# Side-chain substitutions in a nanobody designed against an archaemetzincin

The target is an archaemetzincin, a member of a zinc metalloprotease family, from an unclassified Candidatus Bathyarchaeota organism.

Target sequence: MIVSVVPVGKVEESILKCVGEALSSAFPRTSYTILGEEVPIPRRAYNPFRRQYRAGLILTRILEVAEALGVDRALGVLDVDIYAPRMNFIFGEAQCPGRAALISLYRLRPEFYGFPRDMRLLKERAVKEAIHEIGHTLGLGHCSNPKCVMAFSLHIGMTDRKHPKFCEACRLEVEKRIREVP

Starting nanobody: QVQLVESGGGLVQAGGSLKVSCAASGRSISNDDLAWFRQAPGKEREFVSGIEWDGFTDYADSVKGRFTISRDNTKNTVSLQMDSLKPEDTAVYYCAAFNPDTAEDLDSEENFYWGQGTQVTVSS

In silico complex, binder last:
């Protein structure tokens, strides 16, 4: 499986690299590329009344990028606040199943919660959310095991408590679904 | 470049219904995000409901399930159907328009075009 890590807007290169390396480690027979050119954030995704971007419109753009590159998956990495219908915010979104996923660093940053900058913690959080969203692109749903990377995170504390790894049941499903990728 | 004119306000008894409309002139608003805000005497203007250029809707918690926003791009209008009205809904209702393609600062209310407002009064 080939995953393109796509900067949507300005994103630190070290985070893109860290995420890509973690994806190649977490998923069997998986390699990554990093798109060298920044993809503009669609202005049409912005909701001025919420001061947030609608993730579904950005996800459509990321699917177009996956199709243009001919990769199995594209993971958009953003640094703006995002939402989905009926959600006050989200950390990421994905097609389930599909070729496009995204994560937002905005609410993963310790600074958002009033703490000092911590790049190591940000990278740990980004890795967990990236693995989670790519797992959705393979058709995995949310897991009831709170330590599984596929567990749903309502808030950052749930992300911090889960591991960047699949539980045994989810790991077996990933291996099954990966064999179905051409 | 767009002028917004609200209409349909008035006096209604609690539990009643009212529809306010906003007509735009000067340009098409089919590509705009549109919203209704309201301001009661002595209070700050507050968000009521929004409808995005592609039809996605959002509601303040205080009106959810009672109010319905809609747009008609062929008539260049946005409307707010208000059901189960309460005295707390008494306010001047303003329509607003925002075009995300032309705004210089996406997160500033200074980019909004505003109507003059229409009074809605809900008697007990």
């Amino acid at each position: 499986m080939i995953v393109s890590v796509v900067p949507v807007g300005k994103v630190e290169e070290s985070i893109l690299k860290c995420v890509g390396e973690a994806l190649s480690s977490a998923f069997p027979r998986t390699s990554y590329t990093i798109l060298g050119e920044e993809v503009p954030i669609p202005r049409r995704a912005y909701n001025p009344f919420r001061r947030q971007y609608r993730a579904g419109l950005i996800l459509t753009r990321i699917l177009e990028v996956a199709e243009a590159l001919g990769v199995d998956r594209a993971l958009g990495v953003l640094d703006v606040d995002i939402y989905a219908p009926r959600m006050n915010f989200i950390f990421g979104e994905a097609q389930c199943p599909g070729r496009a996923a995204l994560i937002s660093l905005y609410r993963l940053r310790p600074e958002f919660y009033g703490f000092p900058r911590d790049m190591r913690l940000l990278k740990e959080r980004a890795v967990k959310e990236a693995i989670h969203e790519i797992g959705h692109t393979l058709g995995l749903g949310h897991c009831s095991n709170p330590k599984c990377v596929m567990a749903f995170s309502l808030h950052i504390g749930m992300t911090d408590r889960k591991h960047p790894k699949f539980c045994e049941a989810c790991r077996l499903e990933v291996e099954k679904r990966i064999r179905e990728v051409p | 470049q767009v002028q917004l004119v609200e209409s349909g306000g008035g006096l209604v008894q609690a539990g009643g219904s009212l529809k306010v409309s906003c007509a735009a002139s000067g340009r098409s608003i089919s590509n705009d995000d549109l919203a209704w805000f309201r301001q009661a005497p002595g209070k700050e203007r507050e968000f009521v409901s929004g409808i995005e250029w592609d039809g996605f809707t959002d509601y303040a918690d205080s009106v959810k399930g009672r109010f319905t926003i809609s747009r008609d791009n062929t008539k260049n209008t946005v409307s707010l159907q208000m059901d189960s009205l309460k005295p707390e809904d008494t306010a001047v209702y303003y329509c607003a328009a925002f075009n995300p393609d032309t705004a210089e600062d996406l997160d500033s209310e200074e980019n909004f075009y505003w109507g003059q407002g229409t009074q809605v009064t809900v008697s007990s």

The site consists mainly of loops, with an adjoining helical segment. It mixes the target's positively charged R43, R44, R50 and R54 with the rings of Y46, P48, F49, Y83 and P85. Numbering is sequential along each chain and follows no antibody scheme.

All structures and binding effects described here are computed, and none is measured. Each variant makes substitutions in the template, the best nanobody so far.

## 1. Positions 106 and 112

Benchmarked against the template, the L106->S, F112->L variant ranks far lower for predicted binding. In the template's CDR3, L106 rests on the target's R43 and Y46, and F112 on its P48 and F49. The variant cannot be placed reliably. Shrinking both side chains plausibly removes too much nonpolar surface.

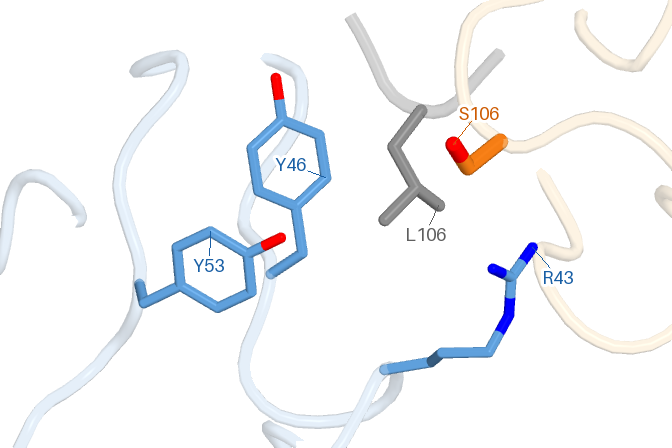
L106->S laid onto the template's pose near target R43, Y46 and Y53, with the old side chain gray, the new one orange and target residues blue. Dashes in these pictures mark polar contacts in a single prediction; the text follows the consensus of the predictions, so the two can differ.

## 2. Positions 31 and 106

Once N31->P and L106->T are introduced, the nanobody is predicted to bind about as tightly as the template, which is retained. In CDR1, proline preserves the backbone hydrogen bond to target R44. T106 keeps target Y46 but loses R43, suggesting that leucine's full reach is dispensable here.

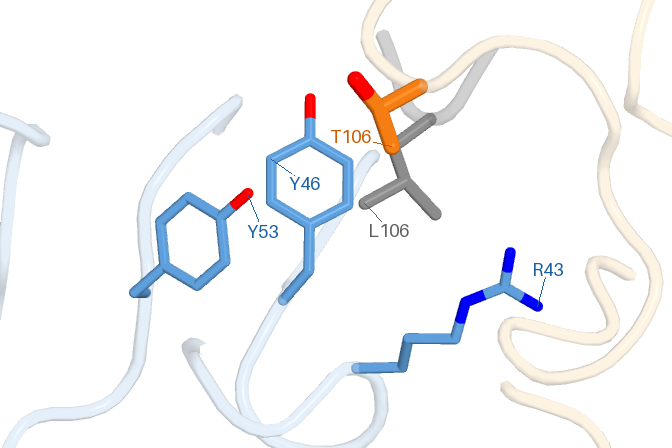
L106->T beside target R43, Y46 and Y53.

## 3. Positions 100 and 106

Scoring P100->D with L106->A suggests much poorer binding. The template's P100 lies against target R44 and hydrogen-bonds to R43 through its backbone. No dependable pose emerges for the variant. Aspartate may loosen a loop that proline stiffens, while alanine offers target Y46 little surface; either could be responsible.

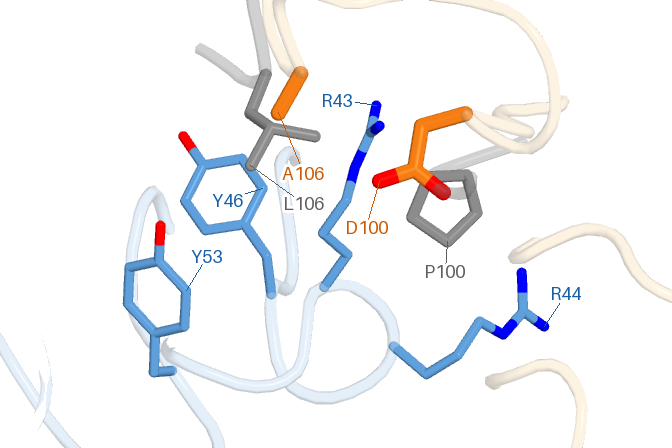
L106->A and P100->D with target R43, R44, Y46 and Y53.

## 4. Position 101

Once D101->E is made, the modelled interaction is essentially preserved, and the template stays. The longer acid in CDR3 keeps the salt bridge to target R44 and also lies against that arginine, without evident benefit.

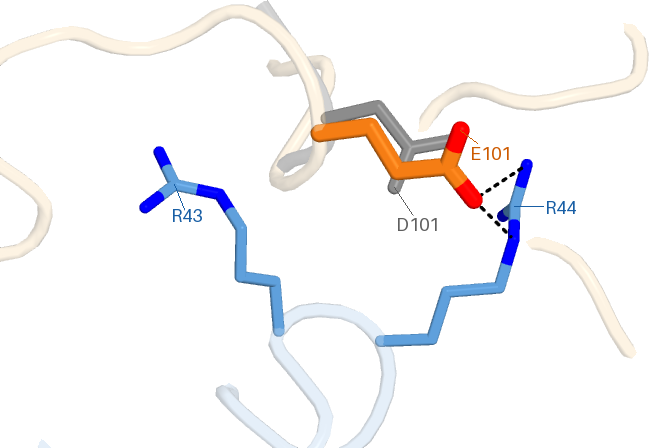
D101->E beside target R43 and R44.

## 5. Position 31

The N31->Q variant ranks about level with the template for predicted binding and is not adopted. Like asparagine and proline, glutamine hydrogen-bonds to target R44 through its backbone, which probably explains this position's tolerance.

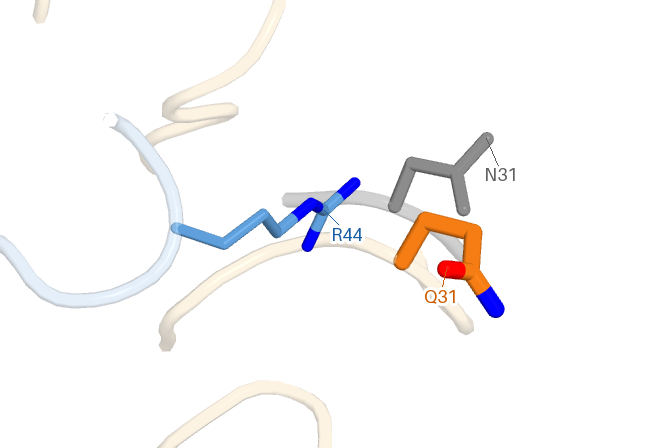
N31->Q beside target R44.

## 6. Positions 35 and 101

With A35->K and D101->E introduced, the nanobody is expected to be a far weaker binder. The template's A35 touches target F49, and D101 pairs with R44; the variant's placement is uncertain. Since D101->E alone is neutral, suspicion falls on lysine, which would push a long, charged chain into a close nonpolar contact.

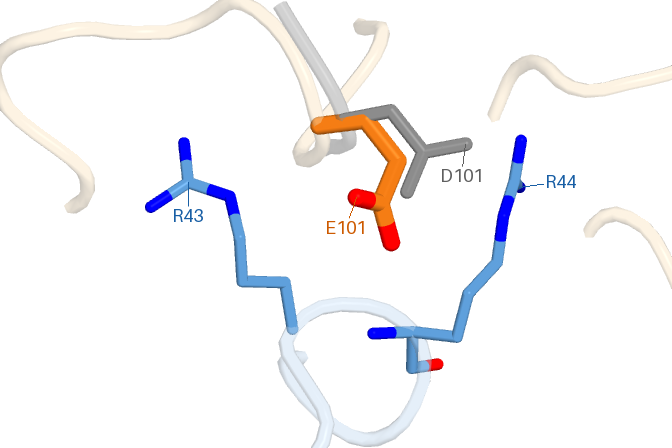
D101->E laid onto the template's pose near target R43 and R44.

## 7. Positions 98 and 102

Scoring F98->L with T102->V suggests poorer binding. In the template's CDR3, F98 covers target P48, whereas T102 makes no lasting contact. Aromatic faces pack well against proline, so losing the ring is a plausible cause, although the variant lacks a trustworthy pose and valine could contribute.

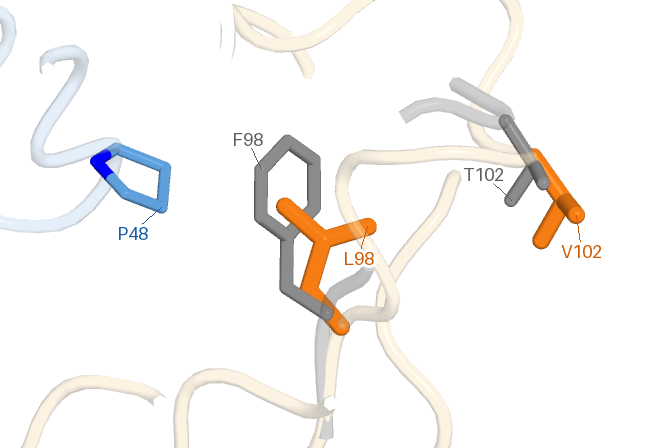
F98->L and T102->V with target P48.

## 8. Positions 52 and 54

Once E52->T and D54->Q are made, the predicted interaction is severely undermined. Both original CDR2 acids form salt bridges with target R54, and E52 also hydrogen-bonds to target N47 and Y83. The variant finds no convincing pose, consistent with neutral side chains being unable to sustain this network.

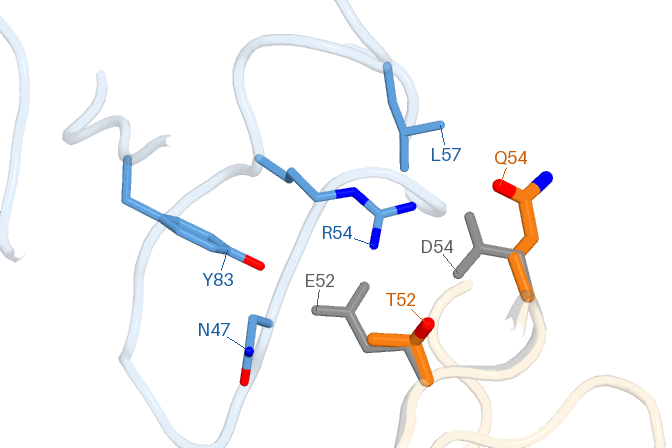
E52->T and D54->Q laid onto the template's pose near target N47, R54, L57 and Y83.

## 9. Positions 54 and 56

The D54->I, F56->A variant falls far below the template in predicted binding. It gives up an acid paired with target R54 and a ring lying across target R54, Y83 and P85. Its geometry is unresolved, and the losses of charge and packing cannot be separated.

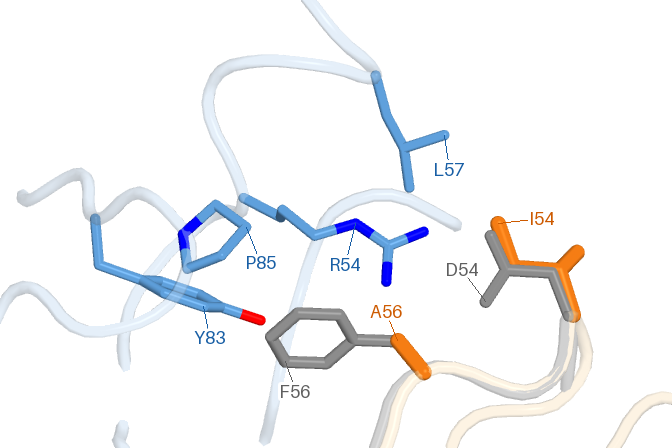
F56->A and D54->I laid onto the template's pose near target R54, L57, Y83 and P85.

## 10. Positions 106 and 112

Once L106->F and F112->W are introduced, the nanobody becomes a tighter binder in the model, and this variant is the new template. F106 retains target R43 and Y46 and additionally reaches target Y53, while W112 still covers P48 and F49. Elsewhere, the binder's D33 gains contact with P48, and its N31 settles against R44, trading a backbone hydrogen bond for a side-chain one. Broader aromatic packing probably helps, though neither substitution can be credited alone.

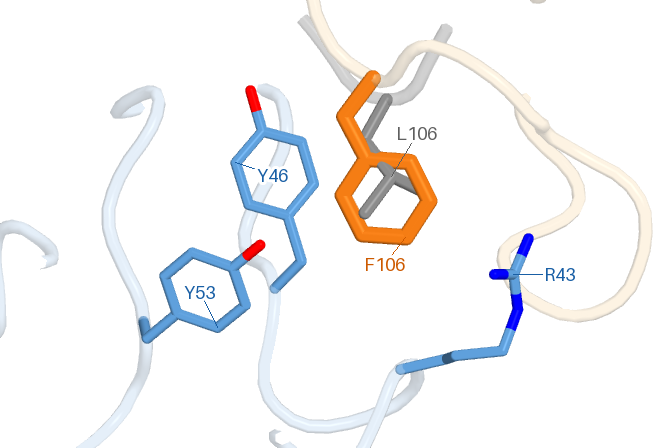
L106->F beside target R43, Y46 and Y53.

## 11. Positions 58 and 98

Scoring D58->T with F98->Y suggests much poorer binding. The template's D58 hydrogen-bonds to target N47 and pairs with R50, while F98 rests on Y46 and P48. No reliable complex is obtained. Threonine cannot form the salt bridge, and tyrosine's hydroxyl may fit poorly.

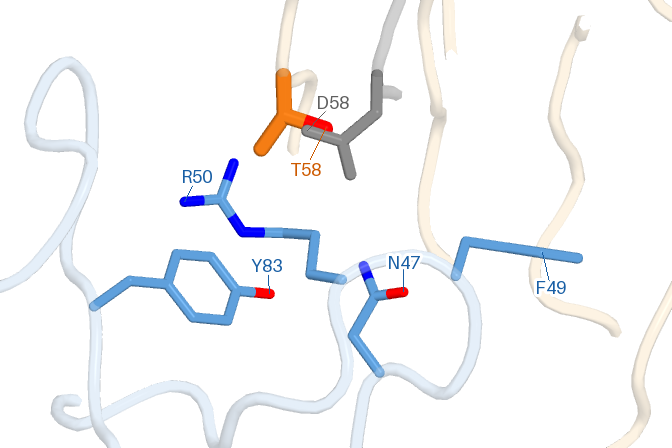
D58->T among target N47, F49, R50 and Y83.

## 12. Positions 33 and 107

Once D33->F and D107->W are made, the computed interaction is greatly weakened. The template's D33 sits against target P48, and D107 only grazes Y46 and R51. The variant has no settled pose. Two bulky rings may crowd the interface, and both remove negative charge near an arginine-rich surface.

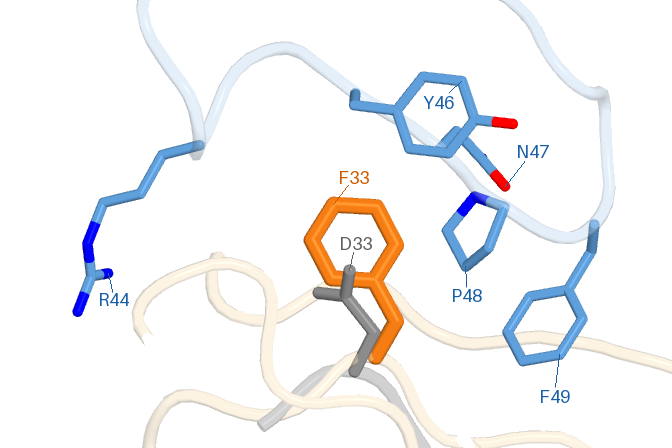
D33->F among target R44, Y46, N47, P48 and F49.

## 13. Position 53

Benchmarked against the template, the W53->Y variant ranks far lower for predicted binding. The binder's W53, in CDR2, lies against target R44 and hydrogen-bonds to its backbone. With tyrosine, the pose becomes doubtful. Its smaller ring and differently placed donor probably cannot reproduce both roles of the indole.

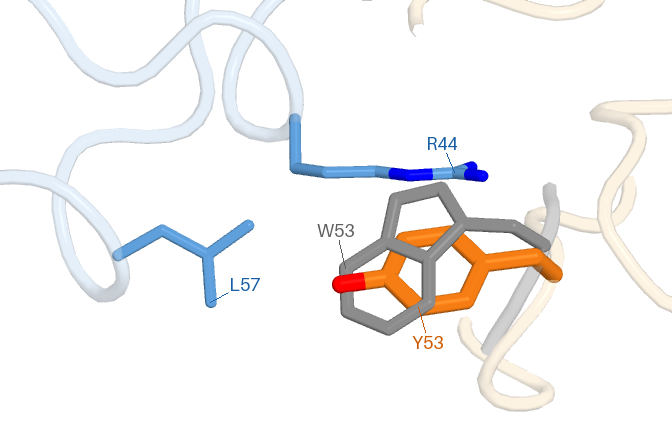
W53->Y beside target R44 and L57.

## 14. Positions 104 and 106

With E104->D and F106->W introduced, the nanobody is predicted to be a weaker binder. Either acid at 104 merely brushes target R43, but W106 loses the steady contacts that F106 makes with target R43, Y46 and Y53. The binder's N31 also reverts to a backbone hydrogen bond with R44. Tryptophan may be too large for this niche.

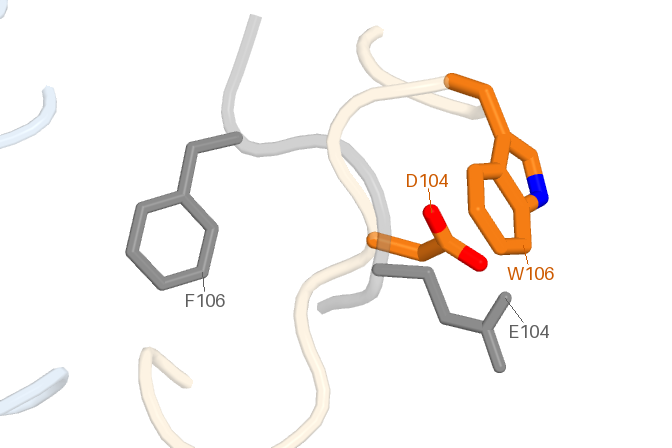
F106->W and E104->D with the template laid onto the new pose, where no target residue is close enough to be drawn.

## 15. Position 96

Scoring A96->V suggests better binding, and the variant becomes the template. Alanine, at the base of CDR3, has no steady target contact, whereas valine reaches target F49, apparently filling space beside the ring. The binder's F106 gains a backbone hydrogen bond to Y46 and its E109 a salt bridge to R51, although its E52 no longer packs against target N47.

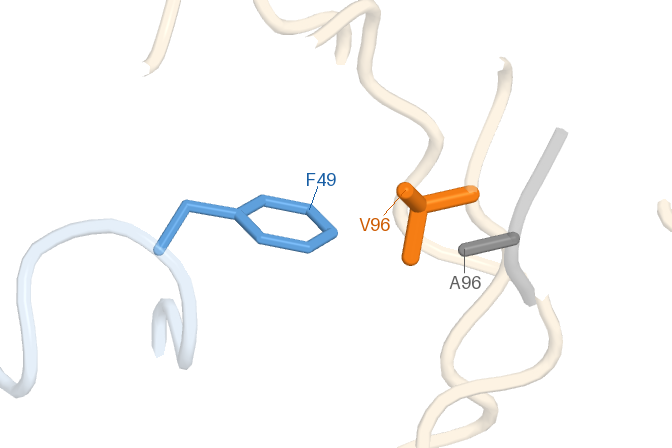
A96->V beside target F49.

## 16. Positions 101 and 110

Once D101->E and E110->K are made, the predicted interaction is strengthened, and both are carried forward. E101 keeps the salt bridge to target R44 and adds packing against it, while the binder's N31 loses its packing there. Neither residue at 110 steadily touches the target. As D101->E alone was neutral in an earlier template, the contacts leave this gain unexplained.

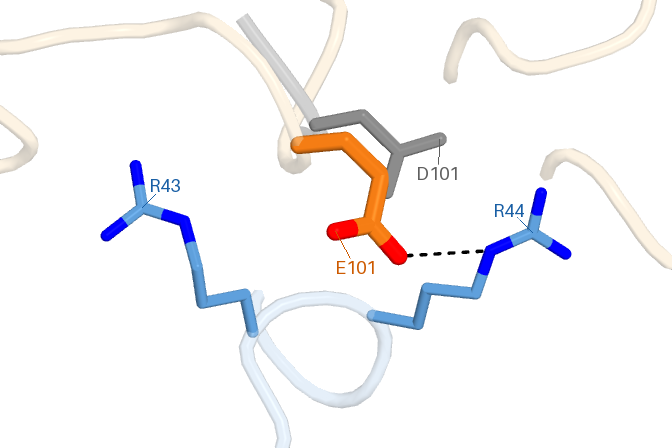
D101->E beside target R43 and R44.

## 17. Positions 35 and 98

The A35->Y, F98->Y variant ranks far below the template for predicted binding and cannot be positioned with confidence. The template's A35 meets target F49, and F98 meets Y46 and P48. Both substitutions add bulk and a hydroxyl to nonpolar contacts, so crowding is plausible, though neither is tested alone.

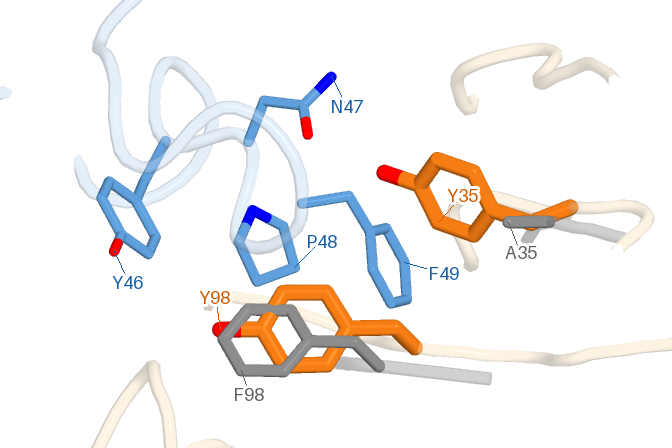
F98->Y and A35->Y among target Y46, N47, P48 and F49.

## What the predictions favor

The best design is variant 16, carrying A96->V, D101->E, L106->F, E110->K and F112->W. Its interface is modelled with confidence, and its predicted binding is far better than that of the starting nanobody.

Final nanobody: QVQLVESGGGLVQAGGSLKVSCAASGRSISNDDLAWFRQAPGKEREFVSGIEWDGFTDYADSVKGRFTISRDNTKNTVSLQMDSLKPEDTAVYYCVAFNPETAEDFDSEKNWYWGQGTQVTVSS

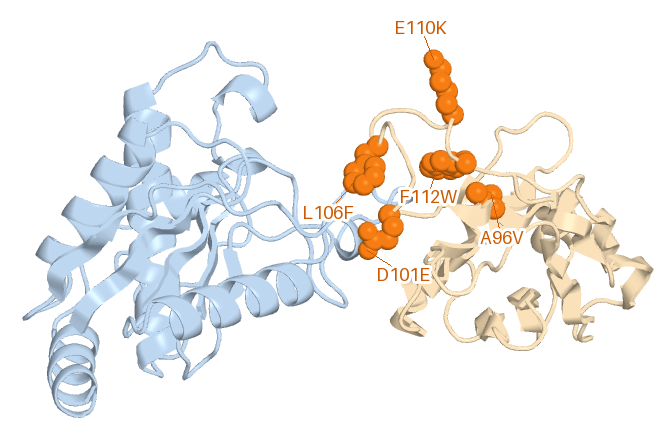
The final complex, with the target pale blue, the binder pale orange and side chains that differ from the start as orange spheres.

The predictions favor a fitted nonpolar cradle for target P48 and F49, formed by the binder's small A35, branched V96 and aromatic F98 and W112, together with framework F37 and F47. Phenylalanine suits binder position 106, against target Y46 and Y53, and the binder's F56 covers target Y83 and P85.

Around this core, the target's arginines appear to want acids: binder E52 and D54 for R54, D58 for R50, E109 for R51, and either acid at 101 for R44. The binder's W53 and P100 also pack against R44, while position 31 is permissive.

The clearest substitution to avoid is W53->Y. Evidence from paired substitutions also argues against neutralizing the CDR2 acids, adding bulk at 33 or 35, replacing F56, F98 or P100, shrinking 112, and placing serine, alanine or tryptophan at 106.